# A nanobody against a DUF4136 domain-containing protein

The nanobody covers a mostly helical surface on a DUF4136 domain-containing protein from a Cyclobacteriaceae bacterium. One helix presents a lysine and an aspartate among glutamines and leucines, with a loop threonine just before it. A second helix, near the C-terminus, adds small residues and more leucine.

Target sequence: MNYKYPLADEKLRSLLMLCLATLLFSCMSQTPHYNYADGNANQYFVTAFSLQYVPVKPEESSTGMYSGGEPAEIQLTQKQFNDLRQLFEKAISATSSHITDRVKMSGQVTRTTTSDTVMIILQPNAPEQIALESALKGLLGK

Starting nanobody: QVQLVESGGGLVQVGGSLRLSCVVSGSDFDFAELGWYRQAPGKRREMVADISFLGNTDYAGSVKGRFTISRDNAKKTSYLQMNNVKPEDTGVYYCRLYLGRAYWGQGTQVTVSS

Structure prediction before any mutation:
Amino acid sequence: MNYKYPLADEKLRSLLMLCLATLLFSCMSQTPHYNYADGNANQYFVTAFSLQYVPVKPEESSTGMYSGGEPAEIQLTQKQFNDLRQLFEKAISATSSHITDRVKMSGQVTRTTTSDTVMIILQPNAPEQIALESALKGLLGK
Amino acid sequence: QVQLVESGGGLVQVGGSLRLSCVVSGSDFDFAELGWYRQAPGKRREMVADISFLGNTDYAGSVKGRFTISRDNAKKTSYLQMNNVKPEDTGVYYCRLYLGRAYWGQGTQVTVSS
């Protein structure tokens, strides 16, 4: 029985597998991840699939007394993520609401993709901050 | 604690219209994803429509252009406007609220007659 084992066929399969892997990687990495840190440094992490709340614990606070409460995590539907993304992107684009240094009650927004990280700080009580915090807390039942 | 109460079902002629309502209590309605599902006898429950907390909608292909989902956050109510109904729209319609997990109403019957 003759083997059908052309060298070009193996190289083509390897190239196709590499191309498929790079396409899948690019597709997965195009969806941004978001982070919001509130005025007390409690953090919200948002992916396409989840919203996670990571509160400050007393042992992490400068006084040892502050607690941001209990951690929480929920799964997001695609529509919930798209809505959150819209709020995050509005905050990032609203340059009139940005400040350069964190102040009391300010919020920090971070968007991470494979190509870059964008970080902005929202002044206290900016409409964009209010909308974003309201949605993050409401989705978590806080 | 969370309760969903559907209303507005009944008998409707082919080509007619109905509006279903779902009143929600015991949850943070404003940020929930709301949906309507239906189940005909002997069939699986299927999605009909859903609406996000910012108002973005999606529809099953079989109802697109005929049904409209909406929400009234002040009244804690989800609506399904059913226009130009067909015999295949017959079934029990369930309201769904998703906020971390799914909550379901008990259902309301819709029967489309010729």

Every structure here is predicted, and every binding outcome is inferred from those structures without any measurement. Residues are numbered sequentially along each chain, not by an antibody scheme. Each variant is made from the template, the best nanobody design so far.

## Ser52Asn

Binder Ser52, in CDR2, lies against target Lys79 and hydrogen-bonds to target Asp83. With asparagine here, the variant comes out far behind in the prediction. It has no reliable placement on the target, so its contacts cannot be read. The longer amide may not fit where the small hydroxyl reaches Asp83.

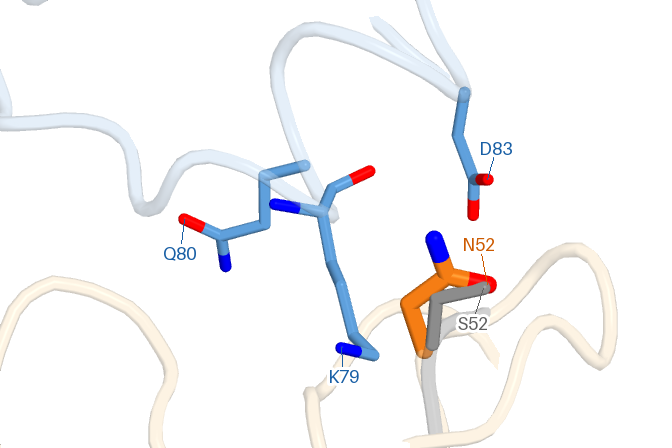
Ser52Asn laid onto the template's pose, with the old side chain gray, the new one orange, and target Lys79, Gln80 and Asp83 blue. In every panel, a dashed line is a polar contact in that particular model; the description keeps to bonds found in a majority of the models.

## Leu99Ile

In CDR3, binder Leu99 rests on target Leu139. Changing it to isoleucine increases predicted affinity, and this variant becomes the template. Ile99 still meets Leu139, while binder Phe53 trades its contact with target Leu139 for one with Leu84. Branching closer to the backbone may let this hydrophobic cluster settle more comfortably.

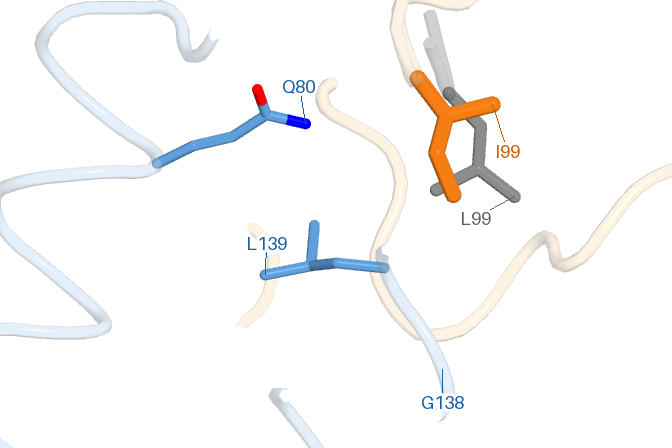
Leu99Ile beside target Gln80, Gly138 and Leu139.

## Leu54Arg

Binder Leu54, in CDR2, lies along target Asp83, Gln86 and Leu87, and its backbone hydrogen-bonds to Asp83. Predicted affinity decreases sharply with arginine, and no dependable complex emerges. A long, charged side chain is probably a poor substitute for leucine beside the nonpolar Leu87.

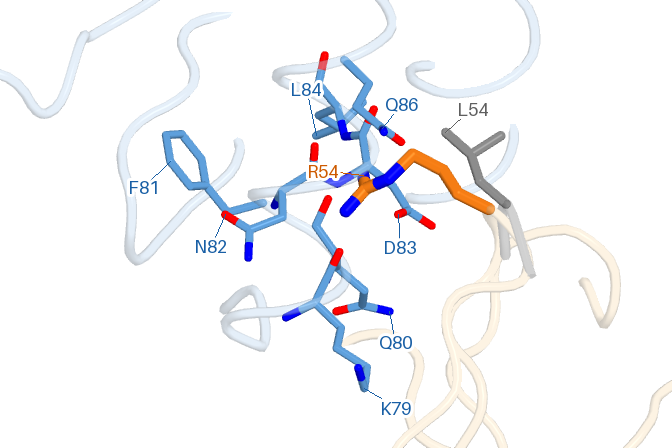
Leu54Arg overlaid on the template's pose, near target residues including Lys79, Asp83, Leu84 and Gln86.

## Asp58Gln

Binder Asp58, also in CDR2, forms a salt bridge with target Lys79. The glutamine variant comes out behind in the prediction. Gln58 still hydrogen-bonds to the lysine, but a neutral amide apparently cannot replace the attraction between opposite charges.

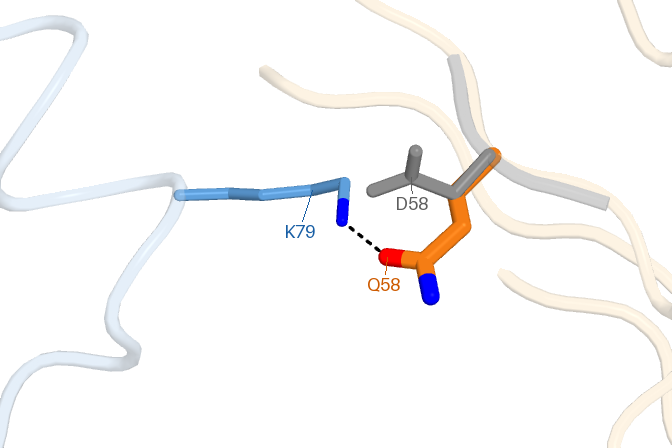
Asp58Gln with target Lys79.

## Asn56His and Ala102Pro

Binder Asn56, in CDR2, hydrogen-bonds to target Asp83, whereas Ala102, in CDR3, has no lasting contact with the target. With histidine and proline in their respective places, predicted affinity increases, and both mutations enter the template.

His56 keeps the bond to Asp83, and Pro102 makes no regular contact, so the contacts do not explain the gain. Histidine might fit better, or proline might stiffen CDR3, but neither is tested alone.

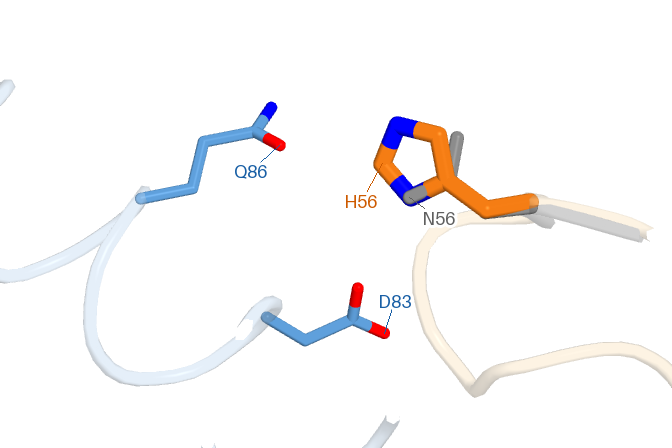
Asn56His near target Asp83 and Gln86.

## Gly100Leu

Binder Gly100, in CDR3, only grazes target Ile74 and Gln75. Leucine here puts the variant far behind in the prediction.

Leu100 reaches target Ile74, and the binder's Ile99 backbone gains a hydrogen bond to target Gln80. Meanwhile binder Phe53 leaves target Leu84 and Leu87 for Leu139, which binder Phe31 no longer touches. The new hydrophobic contact seems to come at the cost of packing elsewhere.

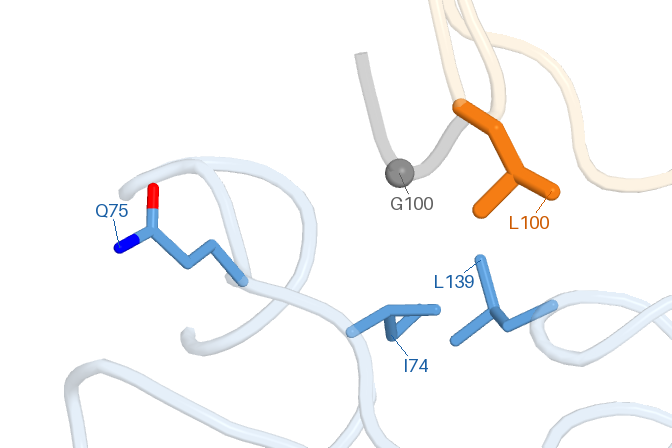
Gly100Leu with target Ile74, Gln75 and Leu139.

## Gly100Arg

The same glycine, with its faint contact to target Ile74 and Gln75, now becomes arginine. This variant comes out ahead in the prediction and is the new template, carrying Ile99, His56 and Pro102 with it.

Arg100 lies against target Ile74 and Leu140 and hydrogen-bonds to the backbone of Gly138 and Leu139. These last two sit at the C-terminal end of a helix, where free carbonyls suit a positively charged donor. Elsewhere, binder Tyr98 loses a backbone hydrogen bond to target Gln80 while Ile99 gains one. Binder Phe53 moves from target Leu84 to Leu139, which binder Phe31 releases. Most of these shifts also accompany leucine, so arginine's reach to the helix end is the likelier source of the gain.

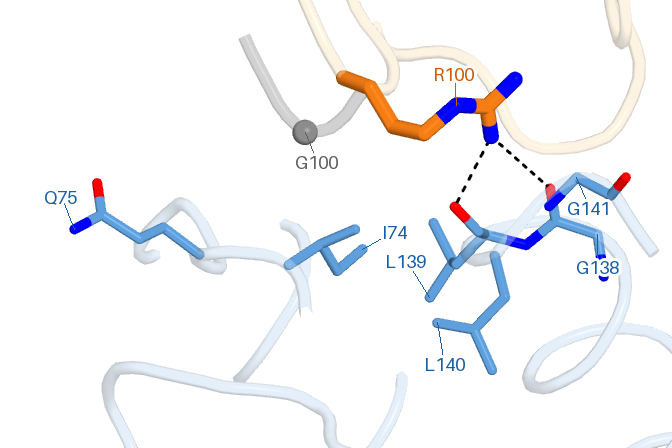
Gly100Arg among target Ile74, Gln75, Gly138, Leu139, Leu140 and Gly141.

## Asp28Pro and Arg100Tyr

Proline replaces binder Asp28, a CDR1 residue that skims target Gly138 and Gly141, and tyrosine replaces Arg100, which spans target Ile74 and the helix end. The result is a large decrease in predicted affinity. Pro28 remains marginal, and Tyr100 keeps only the Ile74 contact. The lost backbone bonds are a plausible cause, though proline may also disturb CDR1.

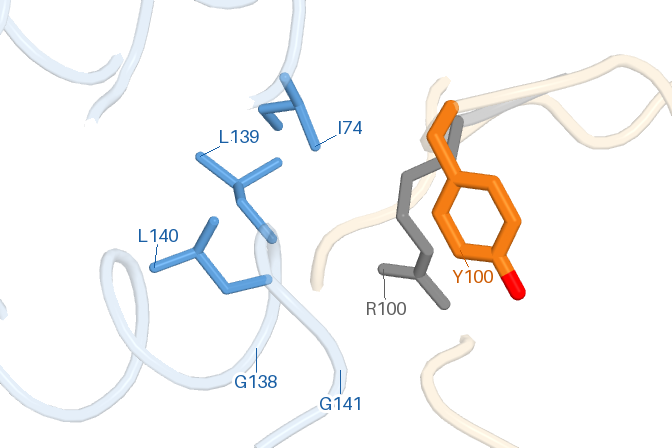
Arg100Tyr beside target Ile74 and Gly138 through Gly141.

## Phe53Asn

Binder Phe53, in CDR2, bridges both target helices, touching Asp83, Leu87, Ala135 and Leu139, with its backbone bonded to Asp83. The asparagine variant falls far behind in the prediction and finds no convincing position on the target. A small polar amide presumably cannot fill the hydrophobic space that the ring occupies.

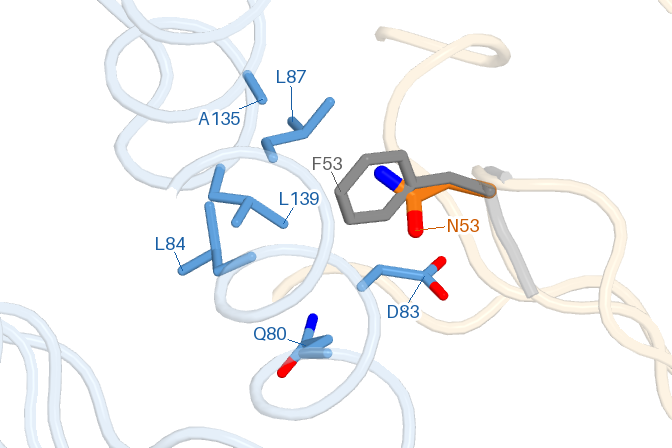
Phe53Asn set onto the template's pose, among target Gln80, Asp83, Leu84, Leu87, Ala135 and Leu139.

## Asp58Met

Methionine takes the place of binder Asp58, a salt-bridge partner of target Lys79. Predicted affinity decreases. Met58 hardly reaches the lysine. As with glutamine, the negative charge is gone, which suggests that charge is what this position contributes.

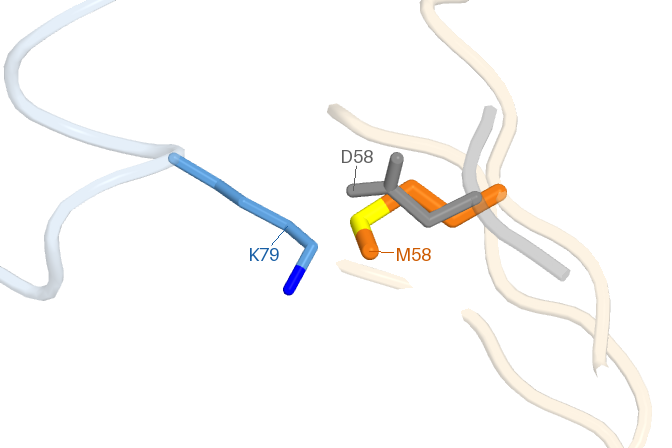
Asp58Met next to target Lys79.

## Glu33Asn and Asp50Glu

Binder Glu33, in CDR1, hydrogen-bonds to target Thr77 and touches Lys79 and Gln80, while binder Asp50, in CDR2, forms a salt bridge with Lys79. Shortening the first to asparagine and lengthening the second to glutamate leaves the variant far behind in the prediction, with its placement uncertain. The acidic groups around Lys79 may need precise spacing, but the effects of the two mutations cannot be separated.

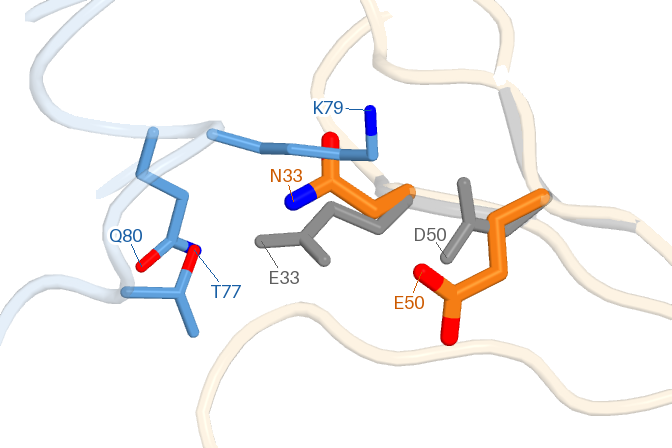
Glu33Asn and Asp50Glu superposed on the template's pose, with target Thr77, Lys79 and Gln80.

## Glu33Leu and Asp50Tyr

The same binder pair, which engages target Thr77, Lys79 and Gln80, becomes leucine and tyrosine. Predicted affinity drops steeply, and no trustworthy complex is modelled. Together the mutations remove negative charge and add bulk beside Lys79, and either change could be responsible.

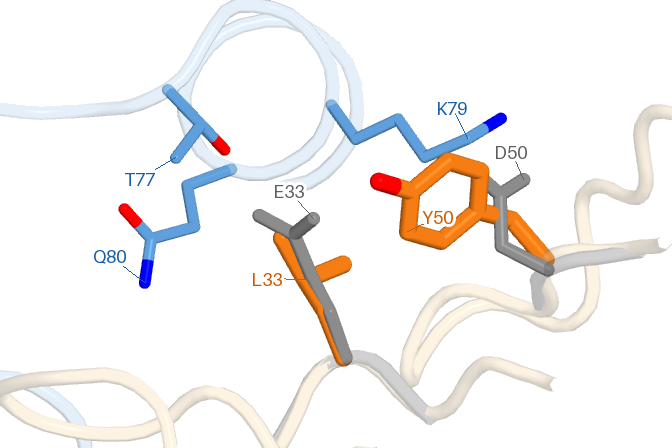
Glu33Leu and Asp50Tyr laid onto the template's pose, by target Thr77, Lys79 and Gln80.

## Phe31Gln and Arg100Asn

Binder Phe31, in CDR1, covers target Ser134, Ala135 and Gly138, and Arg100 holds the end of that same helix. With glutamine at the first site and asparagine at the second, the variant comes out far behind in the prediction.

Gln31 retains only target Gly138, and Asn100 only target Ile74. Binder Phe53 gains target Leu84, but binder Asp58 loses its salt bridge and Glu33 its contact with target Gln80. A looser hold on one helix may unsettle the other side of the interface, though each mutation's share is unclear.

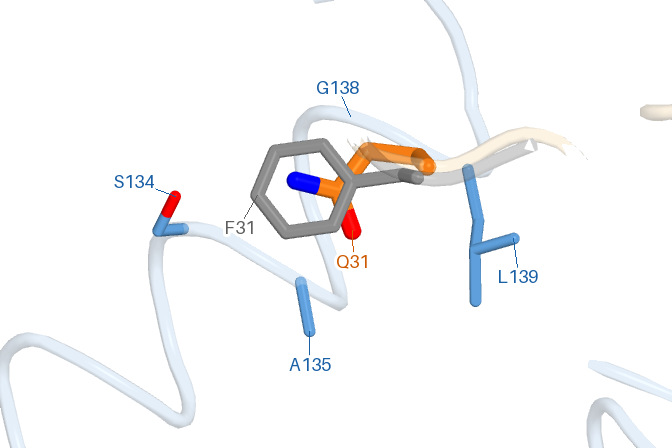
Phe31Gln against target Ser134, Ala135, Gly138 and Leu139.

## Leu54Val and Arg100Trp

Valine replaces binder Leu54, which lies on target Asp83, Gln86 and Leu87, and tryptophan replaces Arg100 at the target's helix end. Predicted affinity decreases greatly, and the binding geometry is unresolved. Valine may be too short for leucine's contacts, and tryptophan is unlikely to reproduce arginine's hydrogen bonds, but this variant isolates neither effect.

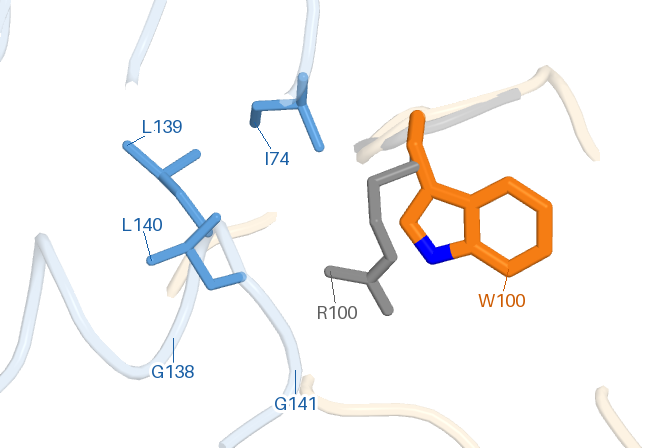
Arg100Trp with target Ile74 and Gly138 through Gly141.

## Leu54Arg on the current template

Arginine again replaces binder Leu54 over target Asp83, Gln86 and Leu87, now in a template containing His56, Arg100 and Pro102. The prediction puts it far behind.

This time the contacts are readable. Arg54 keeps the backbone bond to Asp83, still touches Leu87 and hydrogen-bonds to Gln86, but it also brings its positive charge close to target Lys90. That repulsion could outweigh the added bond, and would fit the earlier Leu54Arg result too.

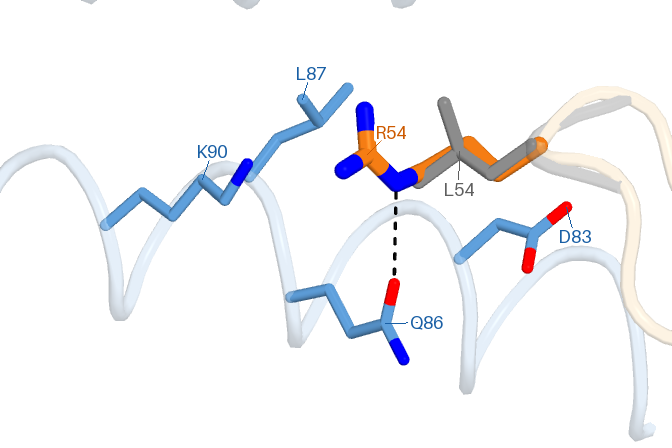
Leu54Arg near target Asp83, Gln86, Leu87 and Lys90.

## Arg100Asn

Binder Arg100, which touches target Ile74 and Leu140 and bonds to the backbone of Gly138 and Leu139, becomes asparagine with no other mutation. A large decrease in predicted affinity follows. Asn100 touches only Ile74. Its amide can donate hydrogen bonds, but it appears too short to deliver them to the helix end.

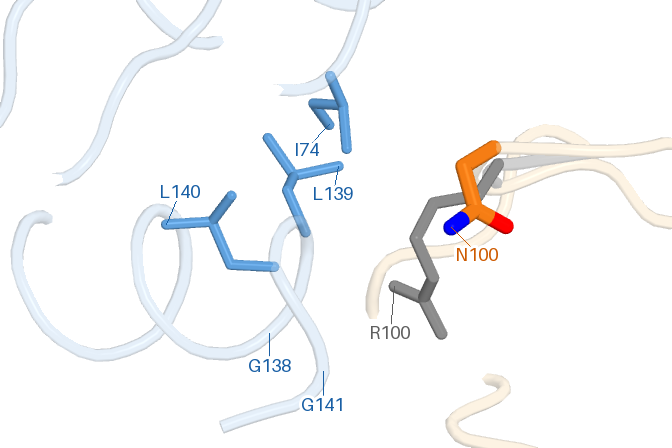
Arg100Asn alongside target Ile74 and Gly138 through Gly141.

## Arg100Ser

Serine now replaces binder Arg100, the link between target Ile74 and the helix end. The variant comes out behind in the prediction. Ser100 keeps only Ile74, and binder Glu33 loses its close packing with target Thr77 and Gln80. Lost reach is again the likely reason, although the contacts do not explain why serine costs less than asparagine.

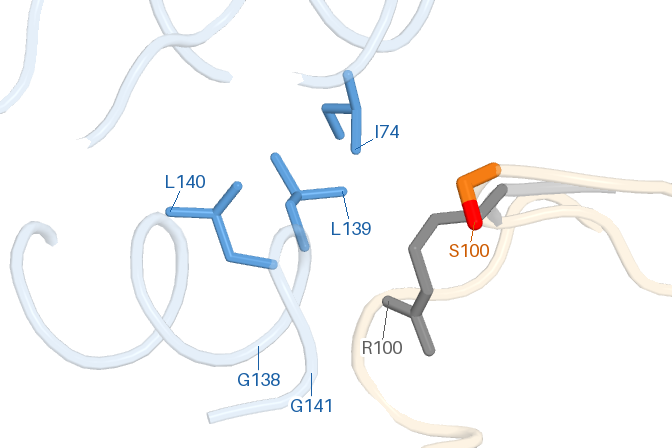
Arg100Ser with target Ile74 and Gly138 through Gly141.

## Glu33Arg

Binder Glu33 hydrogen-bonds to target Thr77 and sits against Lys79 and Gln80. Reversing its charge with arginine decreases predicted affinity sharply, and the nanobody has no well-defined place on the target. A larger, positive side chain probably crowds this site and repels Lys79.

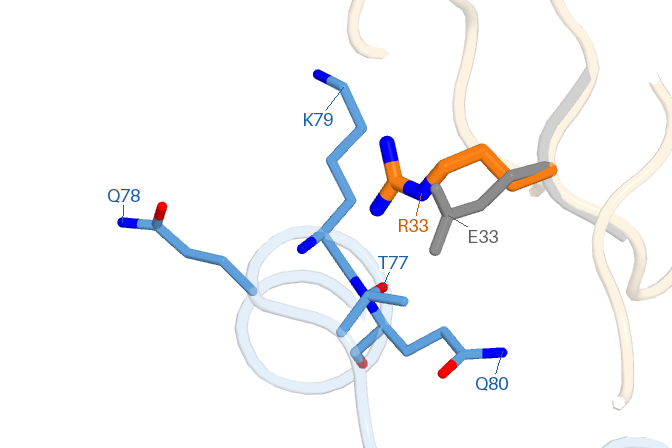
Glu33Arg overlaid on the template's pose, with target Thr77, Gln78, Lys79 and Gln80.

## The design with Asn56His, Leu99Ile, Gly100Arg and Ala102Pro

The best design overall is the template established by Gly100Arg. It comes out far ahead of the starting nanobody in the prediction, and its interface is modelled with confidence. In this structure binder His56 hydrogen-bonds to target Gln86 instead of Asp83, so its partner may not be fixed.

Final nanobody: QVQLVESGGGLVQVGGSLRLSCVVSGSDFDFAELGWYRQAPGKRREMVADISFLGHTDYAGSVKGRFTISRDNAKKTSYLQMNNVKPEDTGVYYCRLYIRRPYWGQGTQVTVSS

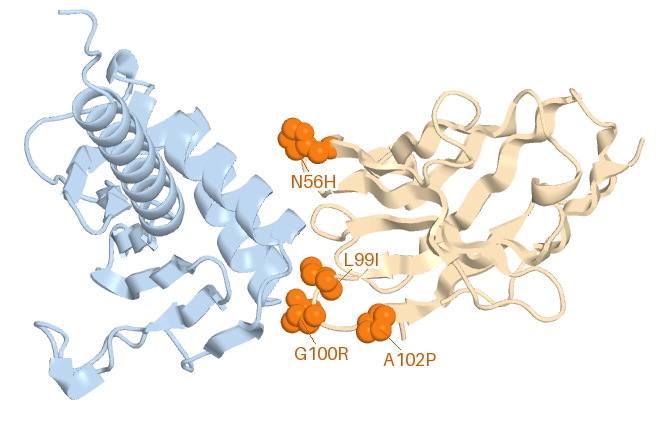
The whole final complex, with the target pale blue, the binder pale orange, and side chains that differ from the start as orange spheres.

## What this target wants from a binder

Around target Lys79, the predictions favor acidic binder residues: Asp50 and Asp58 for salt bridges, and Glu33 for its bond to neighboring Thr77. Target Asp83 is met by the binder's small Ser52 and the backbone of Phe53 and Leu54.

On the nonpolar surface, the favored binder has aromatic Phe53 between the helices, Leu54 beside target Leu87, Ile99 on target Leu139, and Phe31 over the small residues of the C-terminal helix. At binder position 100, arginine does best of the residues tried, probably because it both packs and reaches the backbone at the helix end. His56 and Pro102 are supported only as a pair, and Phe31 and Asp50 are never mutated alone.

The predictions argue against arginine at binder positions 33 and 54, near target lysines, and against a neutral residue at 58. They also disfavor asparagine at 52 or 53, and side chains at 100 that touch target Ile74 without reaching the helix end.